# Reading the interface of a nanobody, one candidate at a time

The target is the SCP2 sterol-binding domain-containing protein from Clostridia bacterium.

Target sequence: MSQEAIKQLEKRLDPQKTSGINGVYQFELTGDDCKQFFVSFIDGKASFGEGINEDADITLTVSTDNFAQILEGKLNPNLAFITGKLKIKGDMQLALKLQAILG

Starting nanobody, numbered sequentially rather than by an antibody scheme: QVQLVESGGGLAQAGGSLRLSCAASGRTSGITMMAWFRQPPGKEREFVAAGEWSGGSTYYADSVKGRFTISRDNAKNTVYLQMNSLKPEDTAVYYCAAANLFNPDGNDPEIYWGQGTQVTVSS

Modelled complex:
Amino acid sequence: MSQEAIKQLEKRLDPQKTSGINGVYQFELTGDDCKQFFVSFIDGKASFGEGINEDADITLTVSTDNFAQILEGKLNPNLAFITGKLKIKGDMQLALKLQAILG
Amino acid sequence: QVQLVESGGGLAQAGGSLRLSCAASGRTSGITMMAWFRQPPGKEREFVAAGEWSGGSTYYADSVKGRFTISRDNAKNTVYLQMNSLKPEDTAVYYCAAANLFNPDGNDPEIYWGQGTQVTVSS
Repeated sequence: MSQEAIKQLEKRLDPQKTSGINGVYQFELTGDDCKQFFVSFIDGKASFGEGINEDADITLTVSTDNFAQILEGKLNPNLAFITGKLKIKGDMQLALKLQAILG
Repeated sequence: QVQLVESGGGLAQAGGSLRLSCAASGRTSGITMMAWFRQPPGKEREFVAAGEWSGGSTYYADSVKGRFTISRDNAKNTVYLQMNSLKPEDTAVYYCAAANLFNPDGNDPEIYWGQGTQVTVSS
């Protein structure tokens, strides 16, 4: 289930860094079990949901292991993207905010 | 669109040096990272080095740490790979890559690739 991934991200979010973000980030974690959750931002304040939000503005696809490494600061999100470990589709303005959310 | 042109490849002796250049042109405003990859003969393309477009952070594969240095010239939109203490196992086609998170002609982030430049290191 996505509860562990949600808790990992929730623990790392800093309201100062996410201030002004509005939109829905969909996470698709790959591996032996597919895990899906989303985070909705309203003026930088996050709320989480399990599964797929069909109205998500941006979708991030990454393995469960690489997701954990990103959140632990062991893998830079931009490096993950250029090396193919992180796939990004959707709203370009929200893609630019990824360092604030993941790093 | 972003175009990447590599240059500086060629023949080197083991222990020698080469400097590769990658010039970026086109819509470069959305680029967040530039990187070098290489494809040795008969092997898959592998990561070599990367640098953040607007920051100072750099990253290296373990096999090249201490020998290779990535750098850039912001005024020329050019990234360099200084390769010192070359070994025969460094022989490969070297590719420049750029991550472009902003593309006004499209909705999704893109990675752009150069055509590659051959580096051959003899013993």

All structures and changes in binding described here are computational predictions, and none has been checked by experiment.

## Candidate 1

Four substitutions are made in the binder's CDR3 loop: L to D at position 101, N to E at 107, D to R at 108 and I to N at 111. The candidate is predicted to bind much more weakly than the starting nanobody, which remains the working design.

Originally, binder L101 rests against target F81 and L96, and binder I111 against target F81 and I82. Binder D108 contacts target K89 and hydrogen-bonds to the backbone of target G90, while binder N107 only grazes the surface. The candidate cannot be placed reliably on the target, so its new contacts are unknown. Replacing two hydrophobic contacts with polar groups is plausibly costly, but no single substitution can be blamed here.

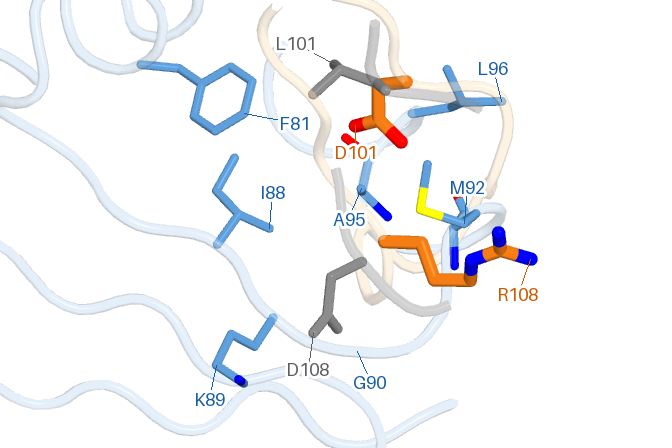
D to R at 108 and L to D at 101, overlaid on the earlier pose near target F81, K89 and L96, with old side chains gray, new ones orange and target residues blue. Each close-up shows one of several predicted models, with close polar atoms joined by dashes; the text counts only contacts that most of the models share.

## Candidate 2

This candidate changes Y to K at position 59, A to P at 97, L to R at 101 and F to Q at 102. Predicted affinity falls, and the set is dropped.

In CDR2, binder Y59 hydrogen-bonds to target N76 and lies against target L79. In CDR3, binder A97 meets target I82, binder L101 covers target F81, and binder F102 brushes target M92. No dependable complex emerges, though trading rings and a leucine for charged or polar groups may weaken the hydrophobic fit.

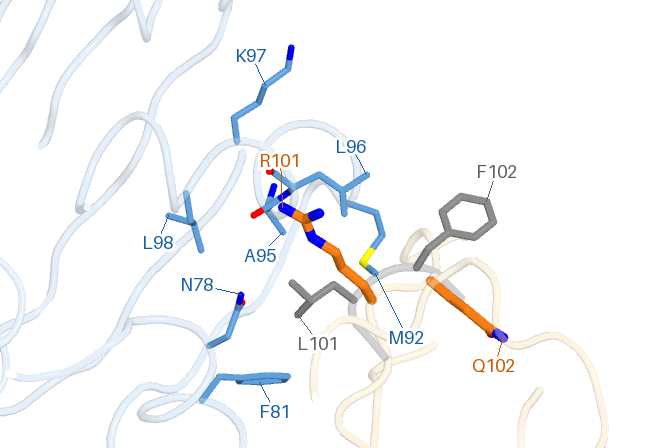
L to R at 101 and F to Q at 102, overlaid on the earlier pose near target F81, M92 and L96.

## Candidate 3

A single CDR3 substitution, E to F at position 110, is expected to reduce affinity and is not kept.

The glutamate makes only glancing contact with target F81. A phenylalanine could in principle stack with that ring, but the candidate's position is too uncertain to show any such pairing. The contacts do not explain the loss.

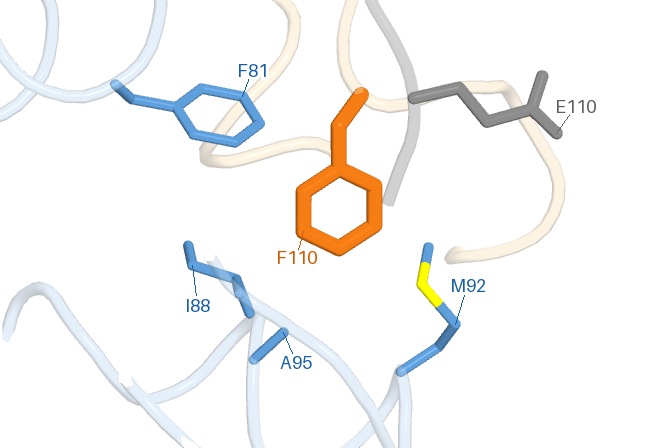
E to F at 110, with target F81, I88, M92 and A95.

## Candidate 4

Here T to A at position 32, E to N at 52 and P to G at 109 accompany E to F at 110. Predicted affinity falls sharply, so the working design stands.

Binder T32, in CDR1, skims target N78; binder E52, in CDR2, hydrogen-bonds to target N76; and binder P109 sits against target F81 and I88. The new arrangement is unresolved. Glycine removes both proline's contact surface and its backbone restraint, which may add to the cost already seen at 110.

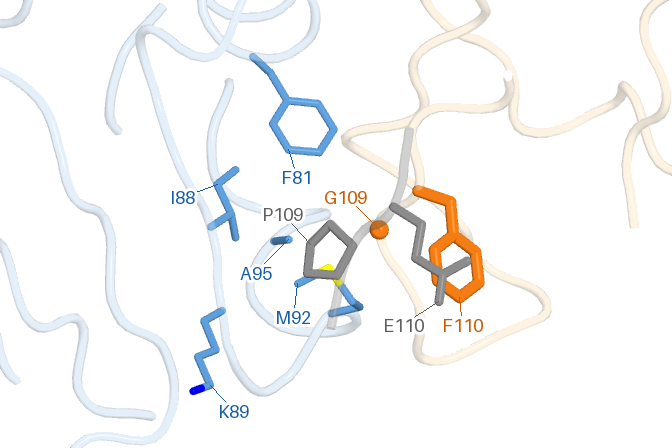
P to G at 109 and E to F at 110, with target F81, I88 and M92.

## Candidate 5

Made alone, L to D at position 101 is expected to reduce affinity greatly. Leucine stays.

That leucine lies against target F81 and L96, and with aspartate no convincing binding mode is found. A carboxylate there would probably give up water without gaining a polar partner. This one substitution is enough to produce a large loss like that of candidate 1.

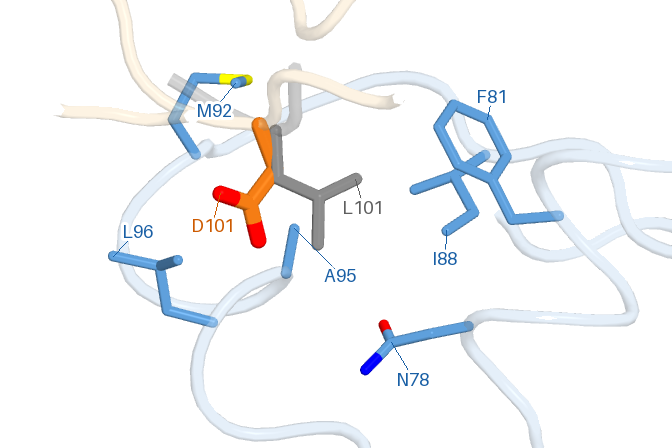
L to D at 101, overlaid on the earlier pose near target N78, F81 and L96.

## Candidate 6

The substitutions are T to L at position 32, E to H at 52, N to L at 107 and I to L at 111. The candidate is predicted to bind far more weakly and is set aside.

Binder T32 and N107 are marginal contacts, whereas binder E52 bonds to target N76 and binder I111 fits against target F81 and I82. Without a trustworthy structure the cause stays open, but adding hydrophobic residues is evidently not sufficient.

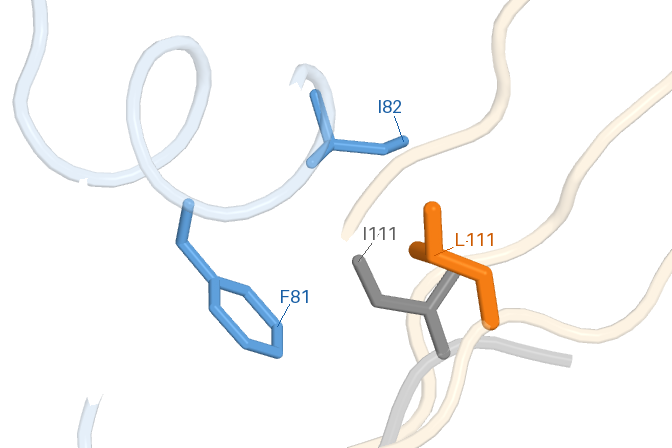
I to L at 111, with target F81 and I82.

## Candidate 7

With E to R at position 52, predicted affinity falls, and glutamate is retained.

Glutamate can accept a hydrogen bond from target N76. Arginine is longer, oppositely charged and a donor, so it may suit this spot poorly, although its contacts cannot be assigned.

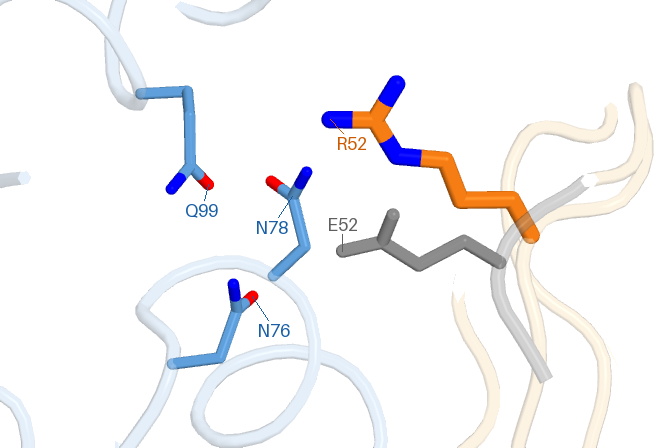
E to R at 52, with target N76, N78 and Q99.

## Candidate 8

With D to P at position 108, the nanobody is predicted to bind more tightly. This becomes the working design.

Aspartate's contacts with target K89 and G90 give way to proline resting on target M92. Elsewhere, binder T32 gains a hydrogen bond to target N78 and binder F102 settles against target P77 and L98, while binder Y59 loses its packing against target N76. Proline restricts the backbone, so the benefit may come from a reseated loop as well as the new nonpolar contact.

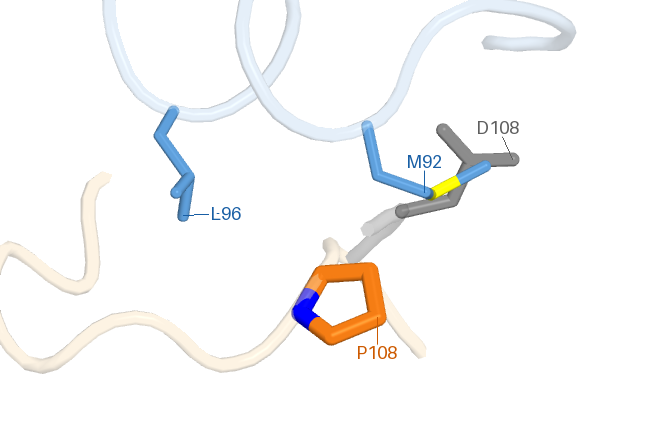
D to P at 108, with the old binder overlaid on the new pose near target M92 and L96.

## Candidate 9

In CDR2, G to D at position 56 leaves predicted affinity about the same and is not adopted.

Neither residue makes a lasting contact with the target, so the added charge probably stays in solvent.

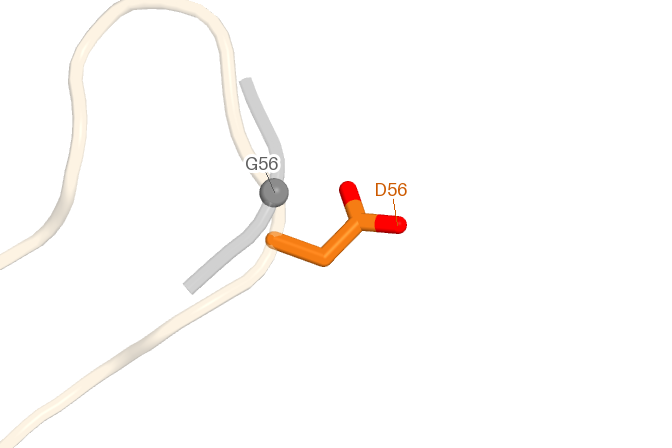
G to D at 56, with no target residue close enough to draw.

## Candidate 10

In CDR3, A to S at position 99 is expected to make little difference to affinity. The working design keeps alanine.

Both small side chains fit against target F81 and I82, suggesting there is room for a hydroxyl. Binder F102 loses a contact with target G103 at no evident cost.

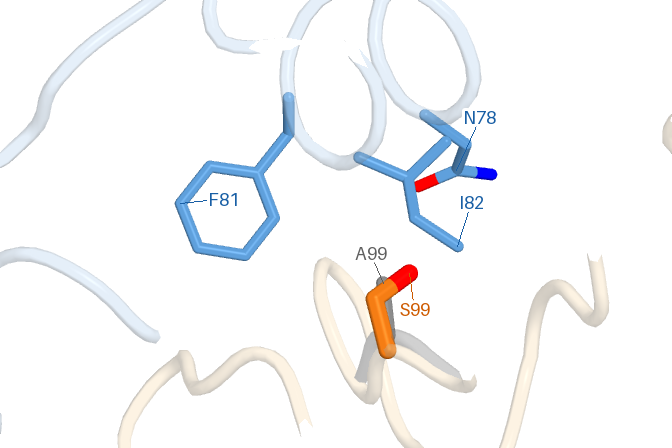
A to S at 99, with target N78, F81 and I82.

## Candidate 11

Changing P to T at position 109 makes predicted affinity fall steeply, and proline is kept.

In the working design, this proline nestles against target F81 and A95. The threonine version has no well-defined placement. A likely reading is that the ring both supplies a nonpolar surface and holds the loop in shape.

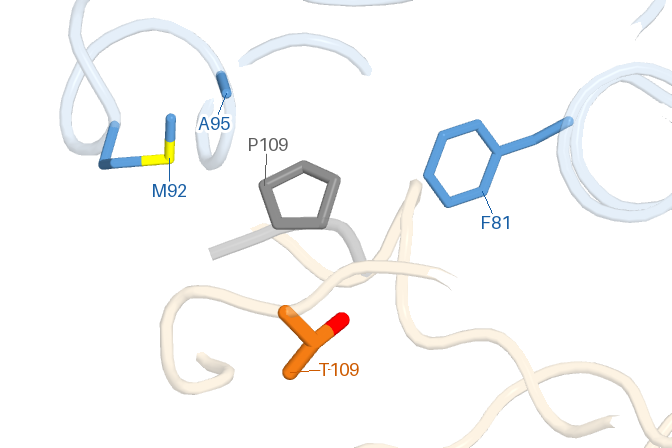
P to T at 109, overlaid on the earlier pose near target F81, M92 and A95.

## Candidate 12

This candidate combines A to S at position 99, N to E at 107, P to F at 108 and I to V at 111. Predicted affinity rises, and all four enter the working design.

Where proline met only target M92, binder F108 spreads across target I88, K89, G90, M92 and A95. Binder S99 and the backbone of binder L101 both gain hydrogen bonds to target N78, though the serine draws away from target F81. Binder V111 still meets target F81 and I82, and binder E107 stays peripheral. The broad aromatic contact is an appealing explanation, especially as serine alone was neutral, but its effect is not isolated.

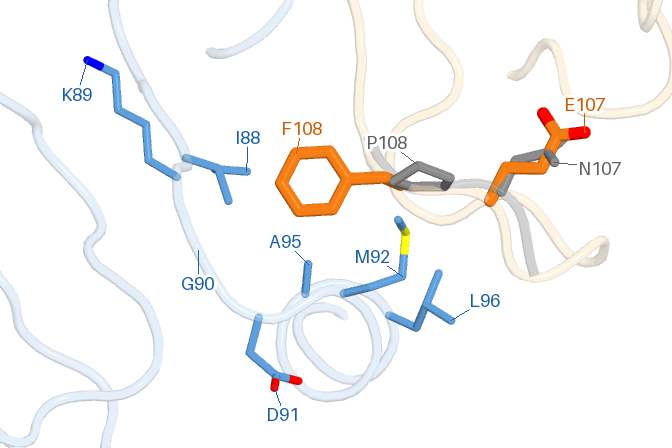
P to F at 108 and N to E at 107, with target I88, K89, G90, M92, A95 and L96.

## Candidate 13

After E to L at position 52, predicted affinity is essentially unchanged, and glutamate stays.

Leucine gives up the hydrogen bond to target N76 and merely brushes that residue. The bond therefore looks dispensable, which suggests that the loss in candidate 7 came from arginine's charge or size.

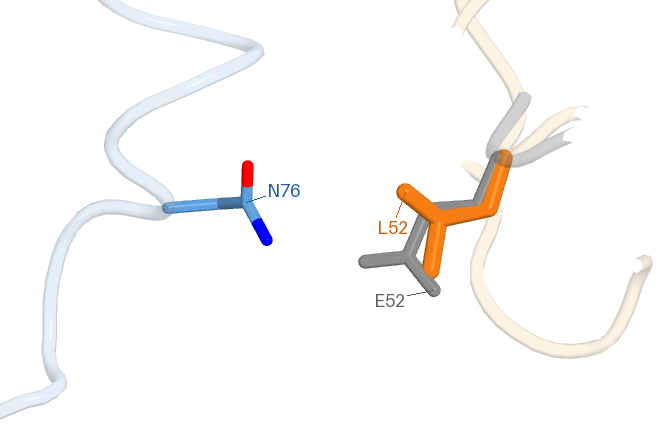
E to L at 52, with target N76.

## Candidate 14

With E to L at position 110, the candidate is predicted to bind about as well as the working design, which is retained.

Both residues only skim target F81. The negative charge seems unnecessary, so the loss in candidate 3 may reflect phenylalanine's bulk, although the surrounding loop has changed since then.

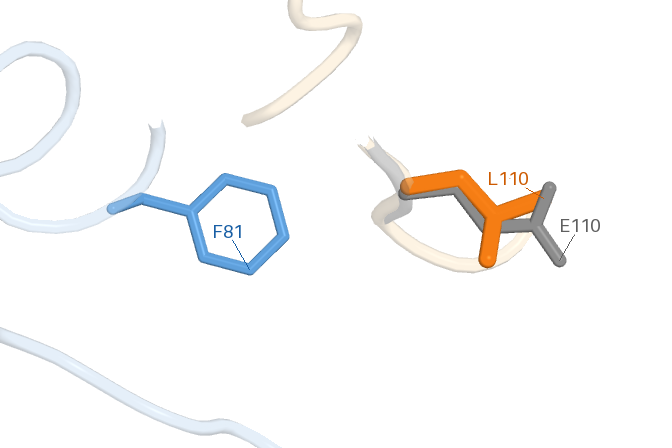
E to L at 110, with target F81.

## Candidate 15

The substitution S to Y at position 99 is expected to reduce affinity severely and is rejected.

Serine hydrogen-bonds to target N78 and tucks against target I82. Tyrosine yields no reliable model of the complex. Since alanine and serine both fit, the ring is probably too large for the space.

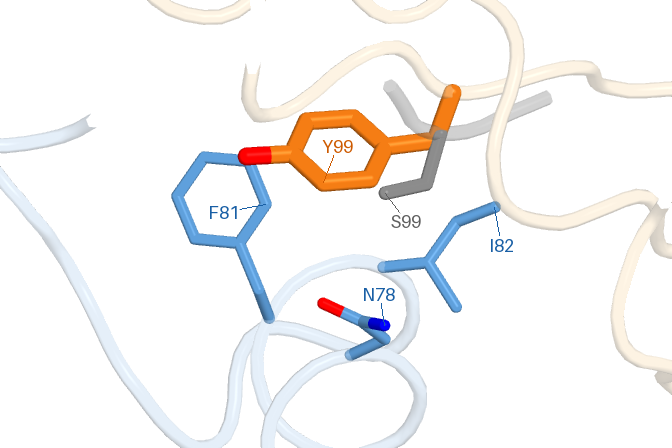
S to Y at 99, with target N78, F81 and I82.

## Candidate 16

Next come E to A at position 52, S to G at 99, G to A at 106 and P to V at 109. Predicted affinity falls a long way, and none is carried forward.

The set removes the side chains that bond to target N76 and N78, along with the proline lying against target F81, I88 and A95. Binder G106 had only a faint contact with target L96. The new contacts cannot be determined. Losing the proline is a reasonable suspect given candidate 11, but the others may contribute.

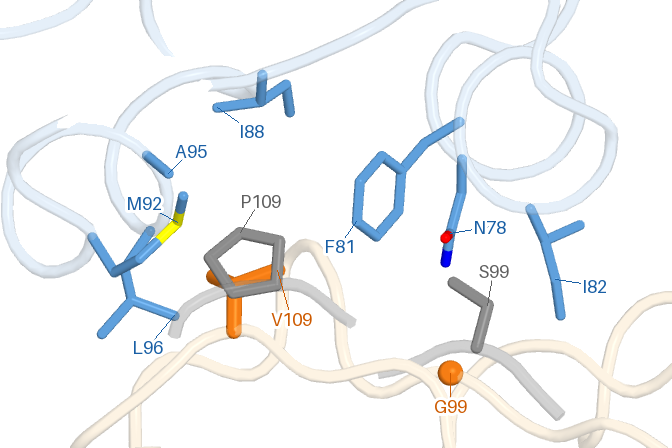
P to V at 109 and S to G at 99, with target N78, F81, I82, I88 and A95.

## Candidate 17

In CDR3, P to T at position 104 is expected to enhance affinity, and it joins the working design.

Neither residue is in steady contact with the target. Binder S99 gains contact with target F81, while the backbone of binder L101 loses its hydrogen bond to target N78. These shifts do not clearly explain the gain; perhaps releasing the proline lets the loop settle more comfortably.

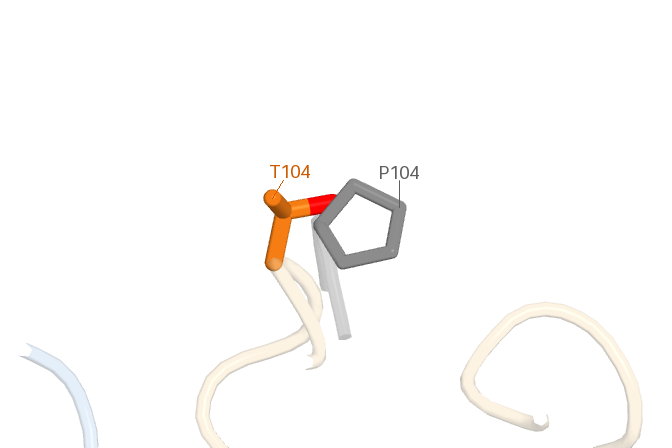
P to T at 104, with no target residue near enough to show.

## Candidate 18

This candidate carries A to W at position 35, L to V at 101, G to F at 106 and E to A at 107. It is predicted to bind much more weakly and is discarded.

Binder A35 sits against target I82, and binder L101 against target N78 and F81, while binder G106 and E107 graze target L96. The candidate's placement is uncertain. Tryptophan may overfill an alanine-sized space, and valine may lack leucine's reach, but these effects cannot be separated.

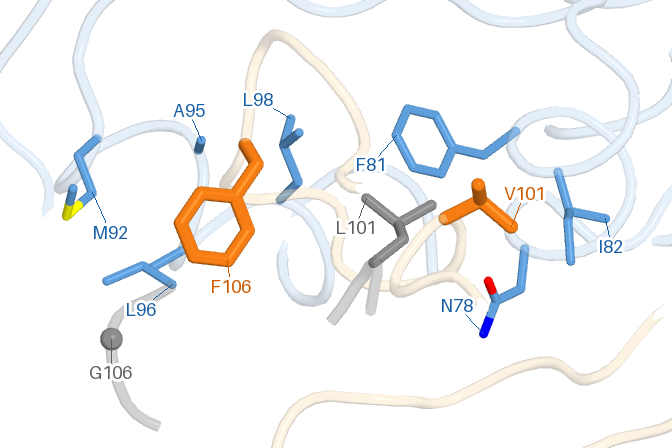
L to V at 101 and G to F at 106, overlaid on the earlier pose near target N78, F81, M92 and L96.

## Candidate 19

The substitutions are T to N at position 32, G to A at 106, F to D at 108 and V to I at 111. Predicted affinity falls sharply, leaving the working design in place.

Binder N32 preserves the hydrogen bond to target N78, binder I111 still meets target F81 and I82, and binder A106 remains marginal. Binder L101 and F102 shift their contacts somewhat. The clearest difference is at binder position 108, where aspartate retains only target M92 from the patch that phenylalanine covered. That is a likely contributor, although it is not tested alone.

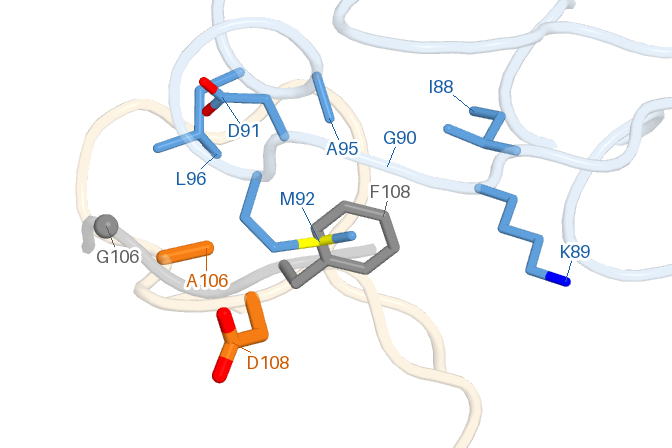
F to D at 108 and G to A at 106, with target I88, K89, G90, M92, A95 and L96.

## What this target wants from a binder

The best design overall is candidate 17: QVQLVESGGGLAQAGGSLRLSCAASGRTSGITMMAWFRQPPGKEREFVAAGEWSGGSTYYADSVKGRFTISRDNAKNTVYLQMNSLKPEDTAVYYCAASNLFNTDGEFPEVYWGQGTQVTVSS

It differs from the start by A to S at position 99, P to T at 104, N to E at 107, D to F at 108 and I to V at 111, all in CDR3. It is predicted to bind far more tightly than the starting nanobody, and its interface is modelled with moderate confidence.

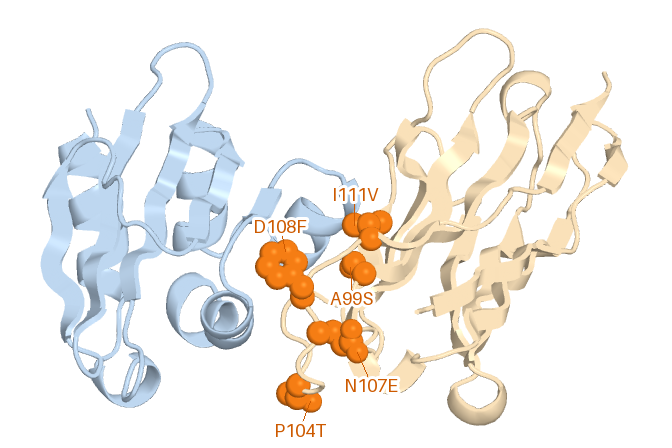
The whole final complex, with the target pale blue, the binder pale orange and side chains that differ from the start as orange spheres.

The predictions favor hydrophobic cover for target F81 and I82, supplied by binder L101, P109 and a valine or isoleucine at 111, with a small alanine or serine at 99. Binder M33, A35 and A97 and framework residues F37 and F47 extend that cover across target L79, I82 and T83, though none was varied alone. An aromatic side chain at binder position 108 appears to suit the patch around target I88, M92 and A95, and binder F102 reaches target P77, L98 and Q99.

Among the polar contacts, binder T32 and S99 bond to target N78, and binder E52 and Y59 to target N76, although leucine serves about as well at 52. Away from direct contact, threonine is favored over proline at binder position 104.

In the binder, the predictions argue against a charge at 101, a bulky residue at 99, arginine at 52, phenylalanine at 110 and replacing the proline at 109.